The surface that the binder covers has two neighbouring parts: an exposed strand, whose backbone can pair with another strand, and a helix that mixes nonpolar and polar side chains. Loops and a second helix border the site. The target is a heme-binding protein from unclassified Acidobacteriota, and the binder is a 63-residue minibinder. All structures and outcomes here come from computation, and none is a measurement.

Target sequence: MKKIAMFAAALAMSASAYAQTPMPLSRAVVSDEVAGRTLMKMQINATVARQLVDACLDFAKTQPNGPGTYAIFVLTPTGDIVDAHVMDGVLPIGVETGLMKAQTALYARTPSSEVAQRFPTLEGRAIRMDLGREKGLSYYFVGGGLPIVVENQLIGAMGVGGGNMDEMCAYTALTKVLGPQKPLPQPAARGGGAGGNAPAGGGAAGGGGQGGGGGRGGRGRGGQQ

Starting binder: MLERSADGRALLAVENERGQRVPIDSDTPRRDLFDAIPDAARRNGDVVIRIIPEEEYDALAAQ

In the starting model, binder Val47, Ile49 and Ile51, on its third strand, form backbone hydrogen bonds with target Val86, Ala84 and Val82, respectively. From the binder's first helix, Arg30 and Phe34 reach target Leu99 and Val95. This sequence is the initial running best, and each design is built on the running best and compared with it.

The first design has isoleucine in place of Arg4 and phenylalanine in place of Leu12, and is expected to be a much weaker binder. Binder Arg4, in a loop, had formed a salt bridge with target Asp80 and rested against Thr38, while Leu12, on the binder's first strand, only grazed target Ile81. Isoleucine cannot supply that charge, but the design has no reliable placement on the target, so its new contacts are unknown.

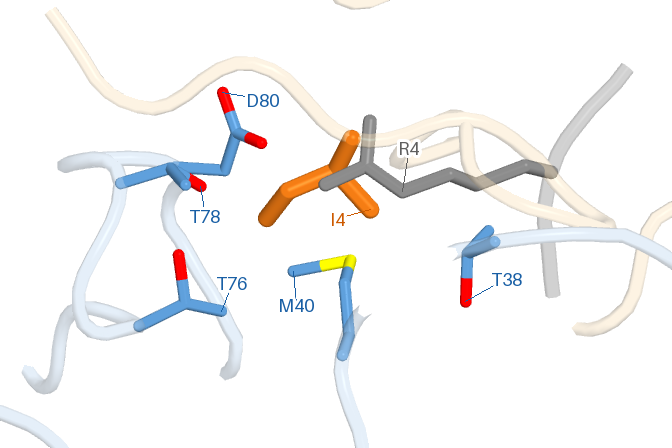
Isoleucine (orange) in place of Arg4 (gray), laid onto the earlier pose, with target residues including Thr38 and Asp80 in blue. The close-ups each come from a single predicted structure, whose polar contacts are dashed; the text counts only contacts that most of the models share.

With glutamate in place of Ser5 and phenylalanine in place of Leu12, the modelled interface deteriorates sharply. Binder Ser5, a loop residue, had only brushed target Arg37, and again no dependable complex emerges. The shared phenylalanine may be too bulky beside target Ile81, although neither design tests it alone.

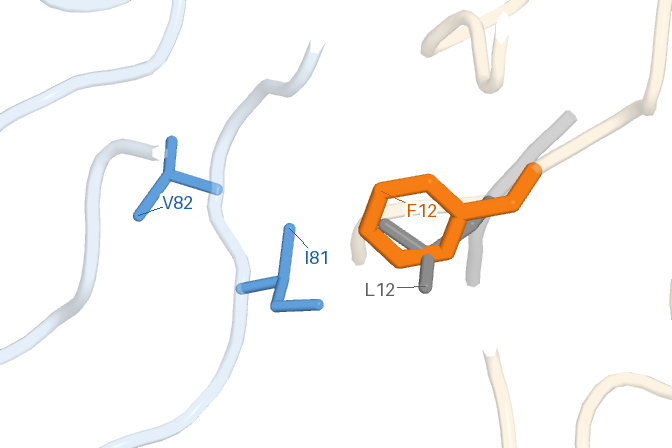
Phenylalanine in place of Leu12, with target Ile81 and Val82.

Tyrosine in place of Pro38, together with threonine in place of Val48, is predicted to improve binding greatly. Pro38, in the binder's first helix, had no steady contact, whereas tyrosine lies against target Pro92, Val95 and Glu96 and hydrogen-bonds to Glu96. Its ring suits the nonpolar patch and its hydroxyl the acid at the edge. Binder Thr48 rests on target His85, as valine did. Elsewhere, binder Leu12 and Leu33 settle against target Ile81 and binder Phe34 against target Leu99, while binder Ile51 loses its backbone hydrogen bond. The contacts suggest a role for tyrosine, but the two substitutions cannot be separated. Both enter the running best.

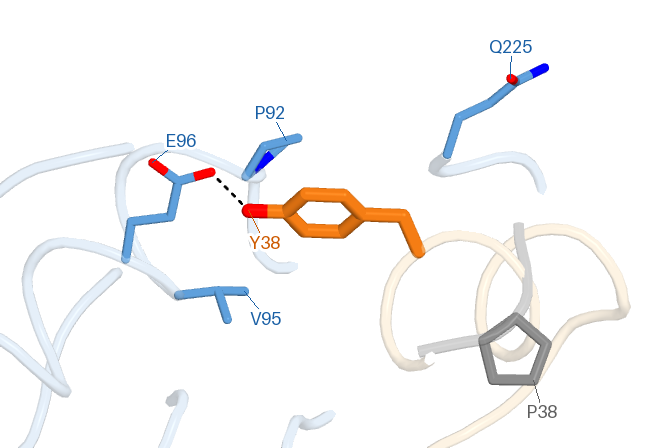
Tyrosine in place of Pro38, with the old binder laid onto the new pose, near target Pro92, Val95 and Glu96.

A design with glutamate in place of both Arg30 and Arg50 is expected to bind far more weakly. Binder Arg30 had lain against target Leu99 and hydrogen-bonded to the backbone of Gly79. Binder Arg50, on the third strand, had formed a salt bridge with target Asp83, despite sitting near the target's own Arg50. Glutamate could be repelled by Asp83, but the model is too uncertain to show this.

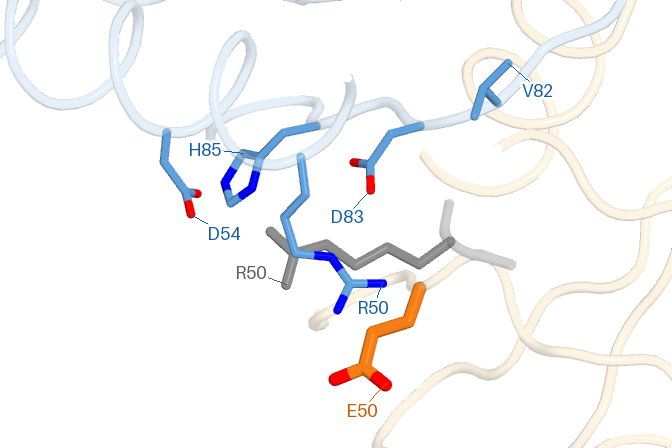
Glutamate in place of binder Arg50, laid onto the earlier pose, near target Arg50, Asp54 and Asp83.

Leucine in place of Ala41 leaves predicted binding about the same. Alanine, in the first helix, made no lasting contact, and the longer leucine reaches target Val86. Meanwhile, binder Arg4, Ser5 and Arg50 lose contacts with target Val34, Arg37 and Asp83, respectively, which may offset the gain. The running best keeps alanine.

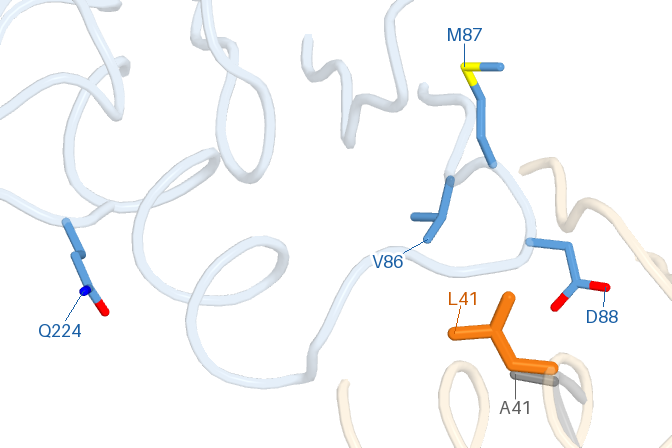
Leucine in place of Ala41, with target Val86, Met87 and Asp88.

Tyrosine in place of Gly45 and tryptophan in place of Arg50 are predicted to impair binding severely. Binder Gly45, in the loop before the third strand, had been in marginal contact with target Asp88. A ring there may strain the loop, and tryptophan cannot keep the salt bridge to target Asp83. No trustworthy pose is available to distinguish these explanations.

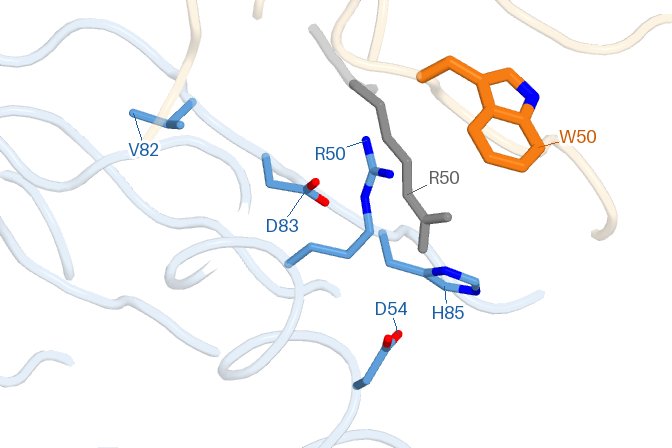
Tryptophan in place of binder Arg50, laid onto the earlier pose, near target Arg50, Asp83 and His85.

With glycine in place of Asn44, the modelled interface improves. The asparagine had no stable contact, and glycine only skims target Asp88, while binder Arg50 stops packing against target Asp83. These contacts do not explain the gain. Glycine tolerates unusual backbone angles and may ease the loop into the third strand. It joins the running best.

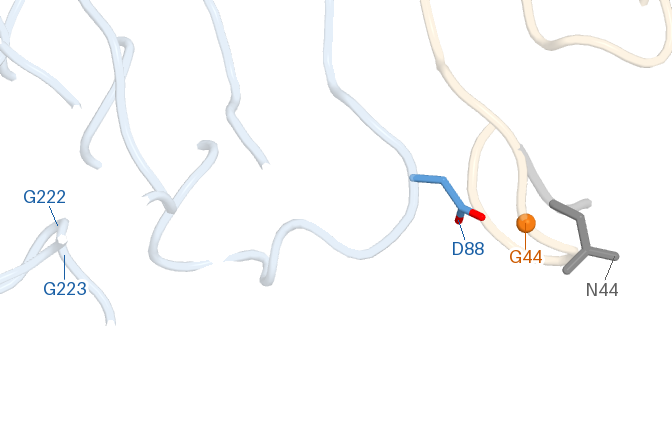
Glycine in place of Asn44, with target Asp88, Gly222 and Gly223.

Histidine in place of Asp46 and aspartate in place of Arg50 give a design expected to be a much weaker binder. From its loop, binder Asp46 had hydrogen-bonded to target His85 and the backbone of Asp88, and nestled against His85 and Met87. Histidine may fit this polar arrangement poorly, and the new aspartate would bring negative charge near target Asp83. The binder can no longer be placed with confidence.

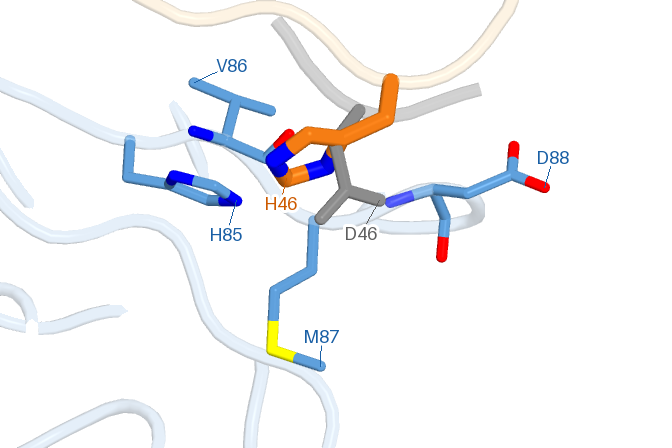
Histidine in place of Asp46, laid onto the earlier pose, near target His85, Met87 and Asp88.

When the binder carries aspartate in place of Phe34 and asparagine in place of Gly44, the modelled interface deteriorates greatly. Binder Phe34 had covered target Val95, Glu96 and Leu99, a largely nonpolar patch with one acid, which probably suits aspartate badly. Asparagine also reverses the favorable loop substitution. No convincing pose remains.

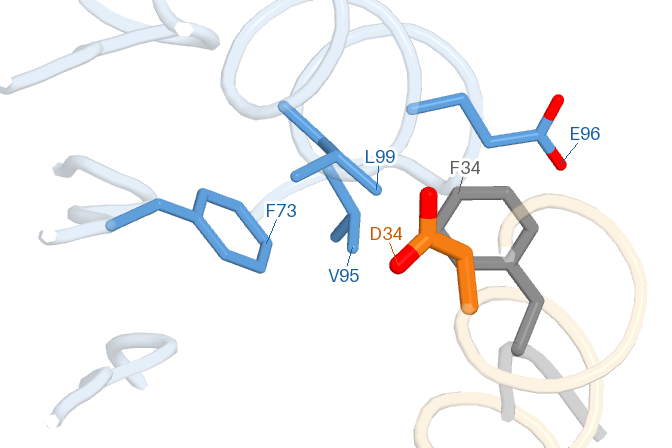
Aspartate in place of Phe34, laid onto the earlier pose, near target Val95, Glu96 and Leu99.

With valine in place of Ile49, predicted binding is essentially unchanged. Valine keeps both the backbone hydrogen bond and the packing with target Ala84, and binder Arg50 regains contact with target Asp83. Valine and isoleucine are both branched residues that favor strands, which may explain the tolerance. The running best retains isoleucine.

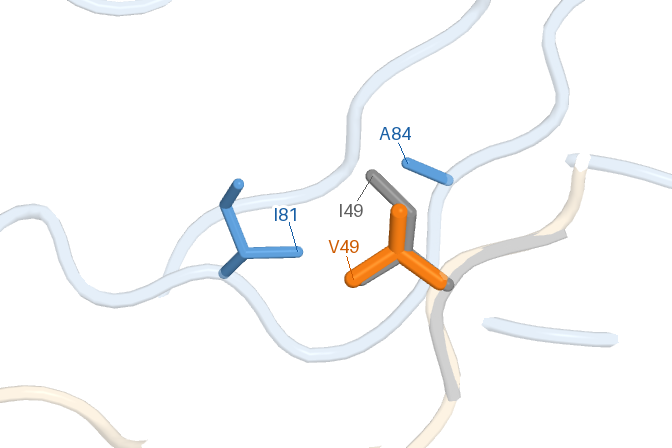
Valine in place of Ile49, with target Ile81 and Ala84.

Aspartate in place of Phe34, combined with arginine in place of Tyr38, is predicted to impair binding. The two rings had covered target Pro92, Val95, Glu96 and Leu99, with tyrosine hydrogen-bonding to Glu96 and the backbone of Pro92. Now binder Asp34 sits near the like charge of target Glu96, and binder Arg38 finds no steady partner. Lost aromatic packing is a plausible cause. The decline is smaller than when Asp34 came with Asn44, so that aspartate does not always abolish the pose.

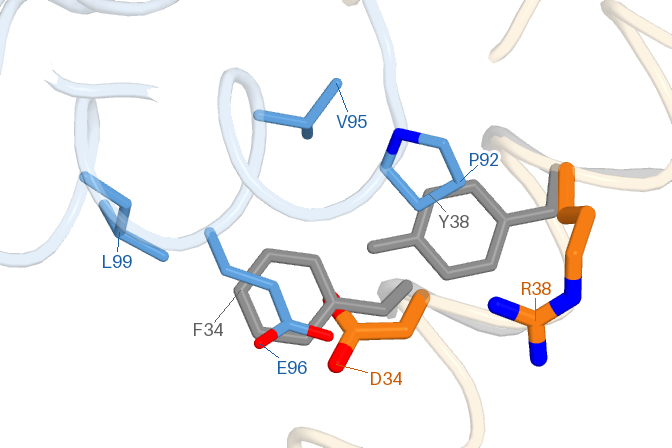
Arginine in place of Tyr38 and aspartate in place of Phe34, with target Pro92, Val95, Glu96 and Leu99.

The design with isoleucine in place of Leu12 and histidine in place of Arg50 is expected to be a weaker binder. Histidine removes the close pairing of positive charges and hydrogen-bonds to target Arg50 and Asp83. However, binder Ile12 hardly reaches target Ile81, where leucine had packed, and binder Leu33 and Ile51 lose their packing on target Ile81 and Val82. These nonpolar losses may outweigh the contacts gained here and elsewhere.

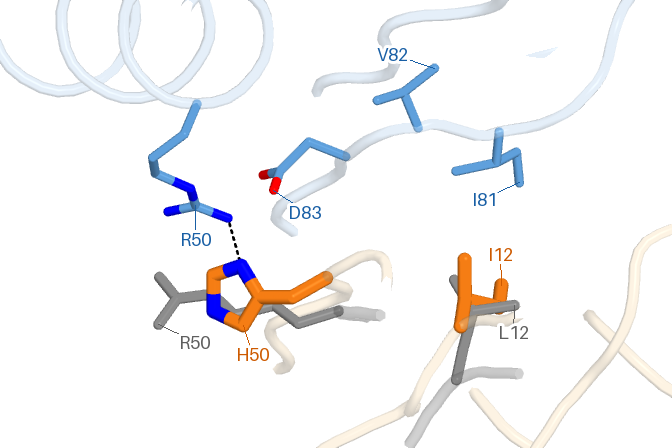
Histidine in place of binder Arg50 and isoleucine in place of Leu12, with target Arg50, Ile81, Val82 and Asp83.

With tryptophan in place of Met1 and phenylalanine in place of Ile51, the modelled interface deteriorates. The binder's first residue trades a glancing contact with target Gln43 for one with Val34. Phenylalanine keeps isoleucine's contact with target Val82 and adds Ala46, while binder Arg4 loses a hydrogen bond to target Gln43. The contacts offer no clear explanation.

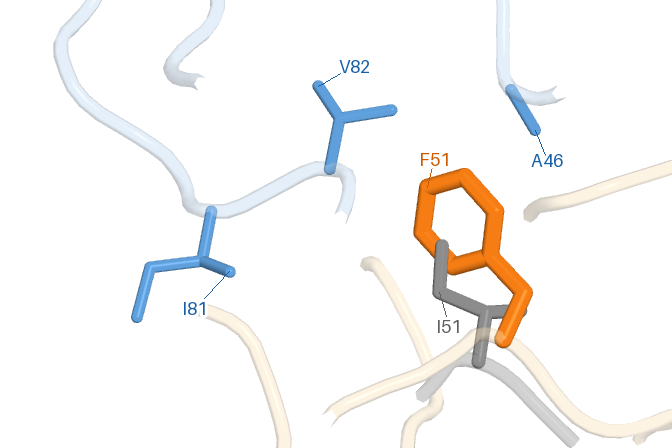
Phenylalanine in place of Ile51, with target Ala46, Ile81 and Val82.

Arginine in place of Asp46 and valine in place of Arg50 are predicted to weaken binding greatly. A long cation is unlikely to reproduce the short aspartate's hydrogen bonds with target His85 and Asp88, and valine offers no polar group to target Arg50 or Asp83. Both points are inferences, since the pose is unresolved.

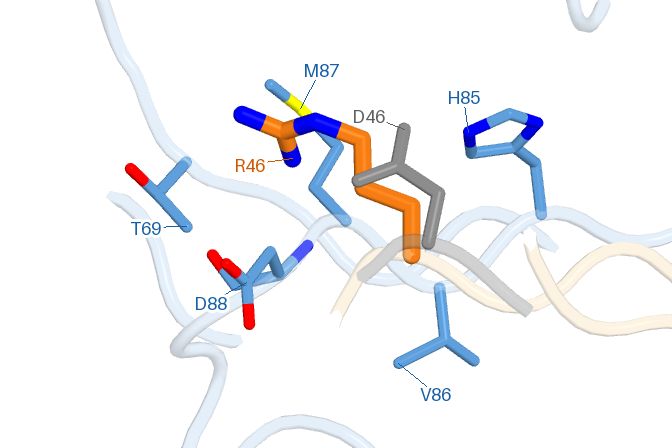
Arginine in place of Asp46, laid onto the earlier pose, near target His85, Met87 and Asp88.

Arginine in place of Glu3 and alanine in place of Ile49 yield what is expected to be a weaker binder. Binder Glu3, in a loop, had touched target Ala46 and hydrogen-bonded to its backbone, whereas arginine makes no persistent contact. Binder Ala49 keeps the backbone bond to target Ala84 but loses the packing. Alanine may be too small where valine suffices, though either substitution could be responsible.

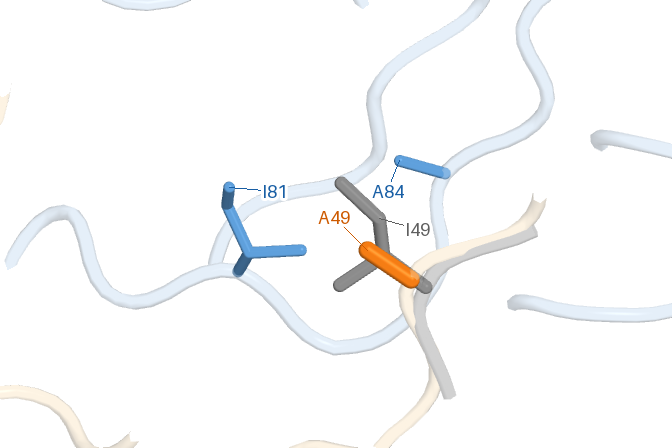
Alanine in place of Ile49, with target Ile81 and Ala84.

Leucine in place of Ala10 and isoleucine in place of Leu33 are predicted to improve binding. Binder Leu10, in a loop, lightly touches target Thr76, Asp80 and Ile81, where alanine grazed only Ile81. In the first helix, binder Ile33 rests on target Ile81 as leucine did. Binder Ile49 and Arg30 gain packing on target Ile81 and Leu99, respectively. The pair may tighten the nonpolar cluster around Ile81, and both pass into the running best.

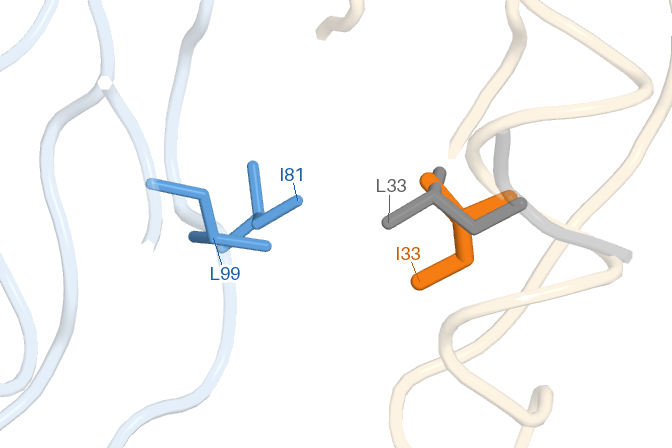
Isoleucine in place of Leu33, with target Ile81 and Leu99.

With glutamine in place of Asp46 and tryptophan in place of Arg50, the modelled interface deteriorates severely. Glutamine is longer than aspartate and uncharged, so it may miss the hydrogen bonds to target His85 and Asp88, while tryptophan may crowd target Arg50. The prediction settles on no credible pose.

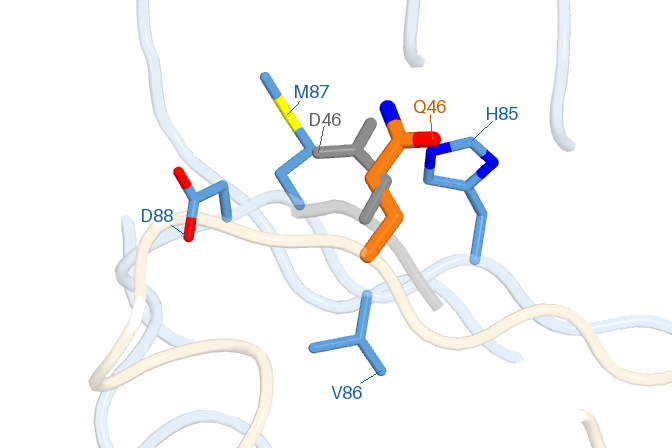
Glutamine in place of Asp46, laid onto the earlier pose, near target His85, Met87 and Asp88.

The best design overall carries Leu10, Ile33, Tyr38, Gly44 and Thr48. Its interface is modelled with confidence, and it is expected to be a far stronger binder than the start.

Its sequence: MLERSADGRLLLAVENERGQRVPIDSDTPRRDIFDAIYDAARRGGDVTIRIIPEEEYDALAAQ

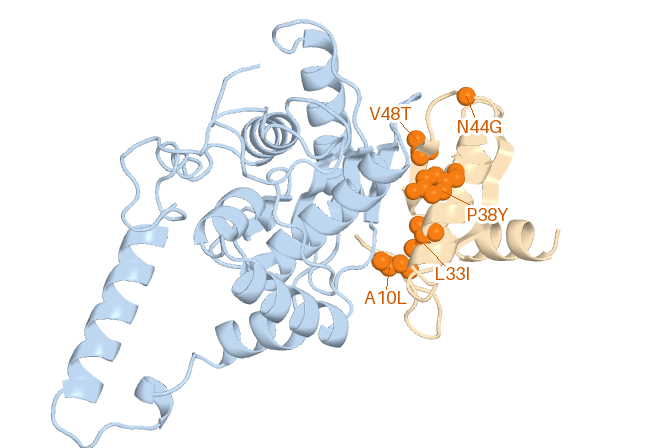
The whole final complex, with the target pale blue, the binder pale orange and the side chains that differ from the start as orange spheres.

Against this target, the predictions favor a binder strand that pairs with target Ala84 and Val86, with isoleucine or valine at binder position 49. Beside it, they favor aromatic residues at binder positions 34 and 38, covering the target helix from Pro92 to Leu99 and offering a hydroxyl to Glu96. Aliphatic side chains at binder positions 10, 12, 33 and 49 gather around target Ile81, and glycine is preferred to asparagine at binder position 44.

The favored polar residues on the binder are Asp46, facing target His85 and Asp88, Arg30, reaching target Gln103 and Ser138, and Arg50. Every design that replaces binder Arg50 fares worse, although each also carries a second substitution. With the same caution about paired substitutions, the predictions argue against acids at binder positions 30 and 34, phenylalanine at 12 or 51, arginine at 38, alanine at 49, and histidine, arginine or glutamine at 46.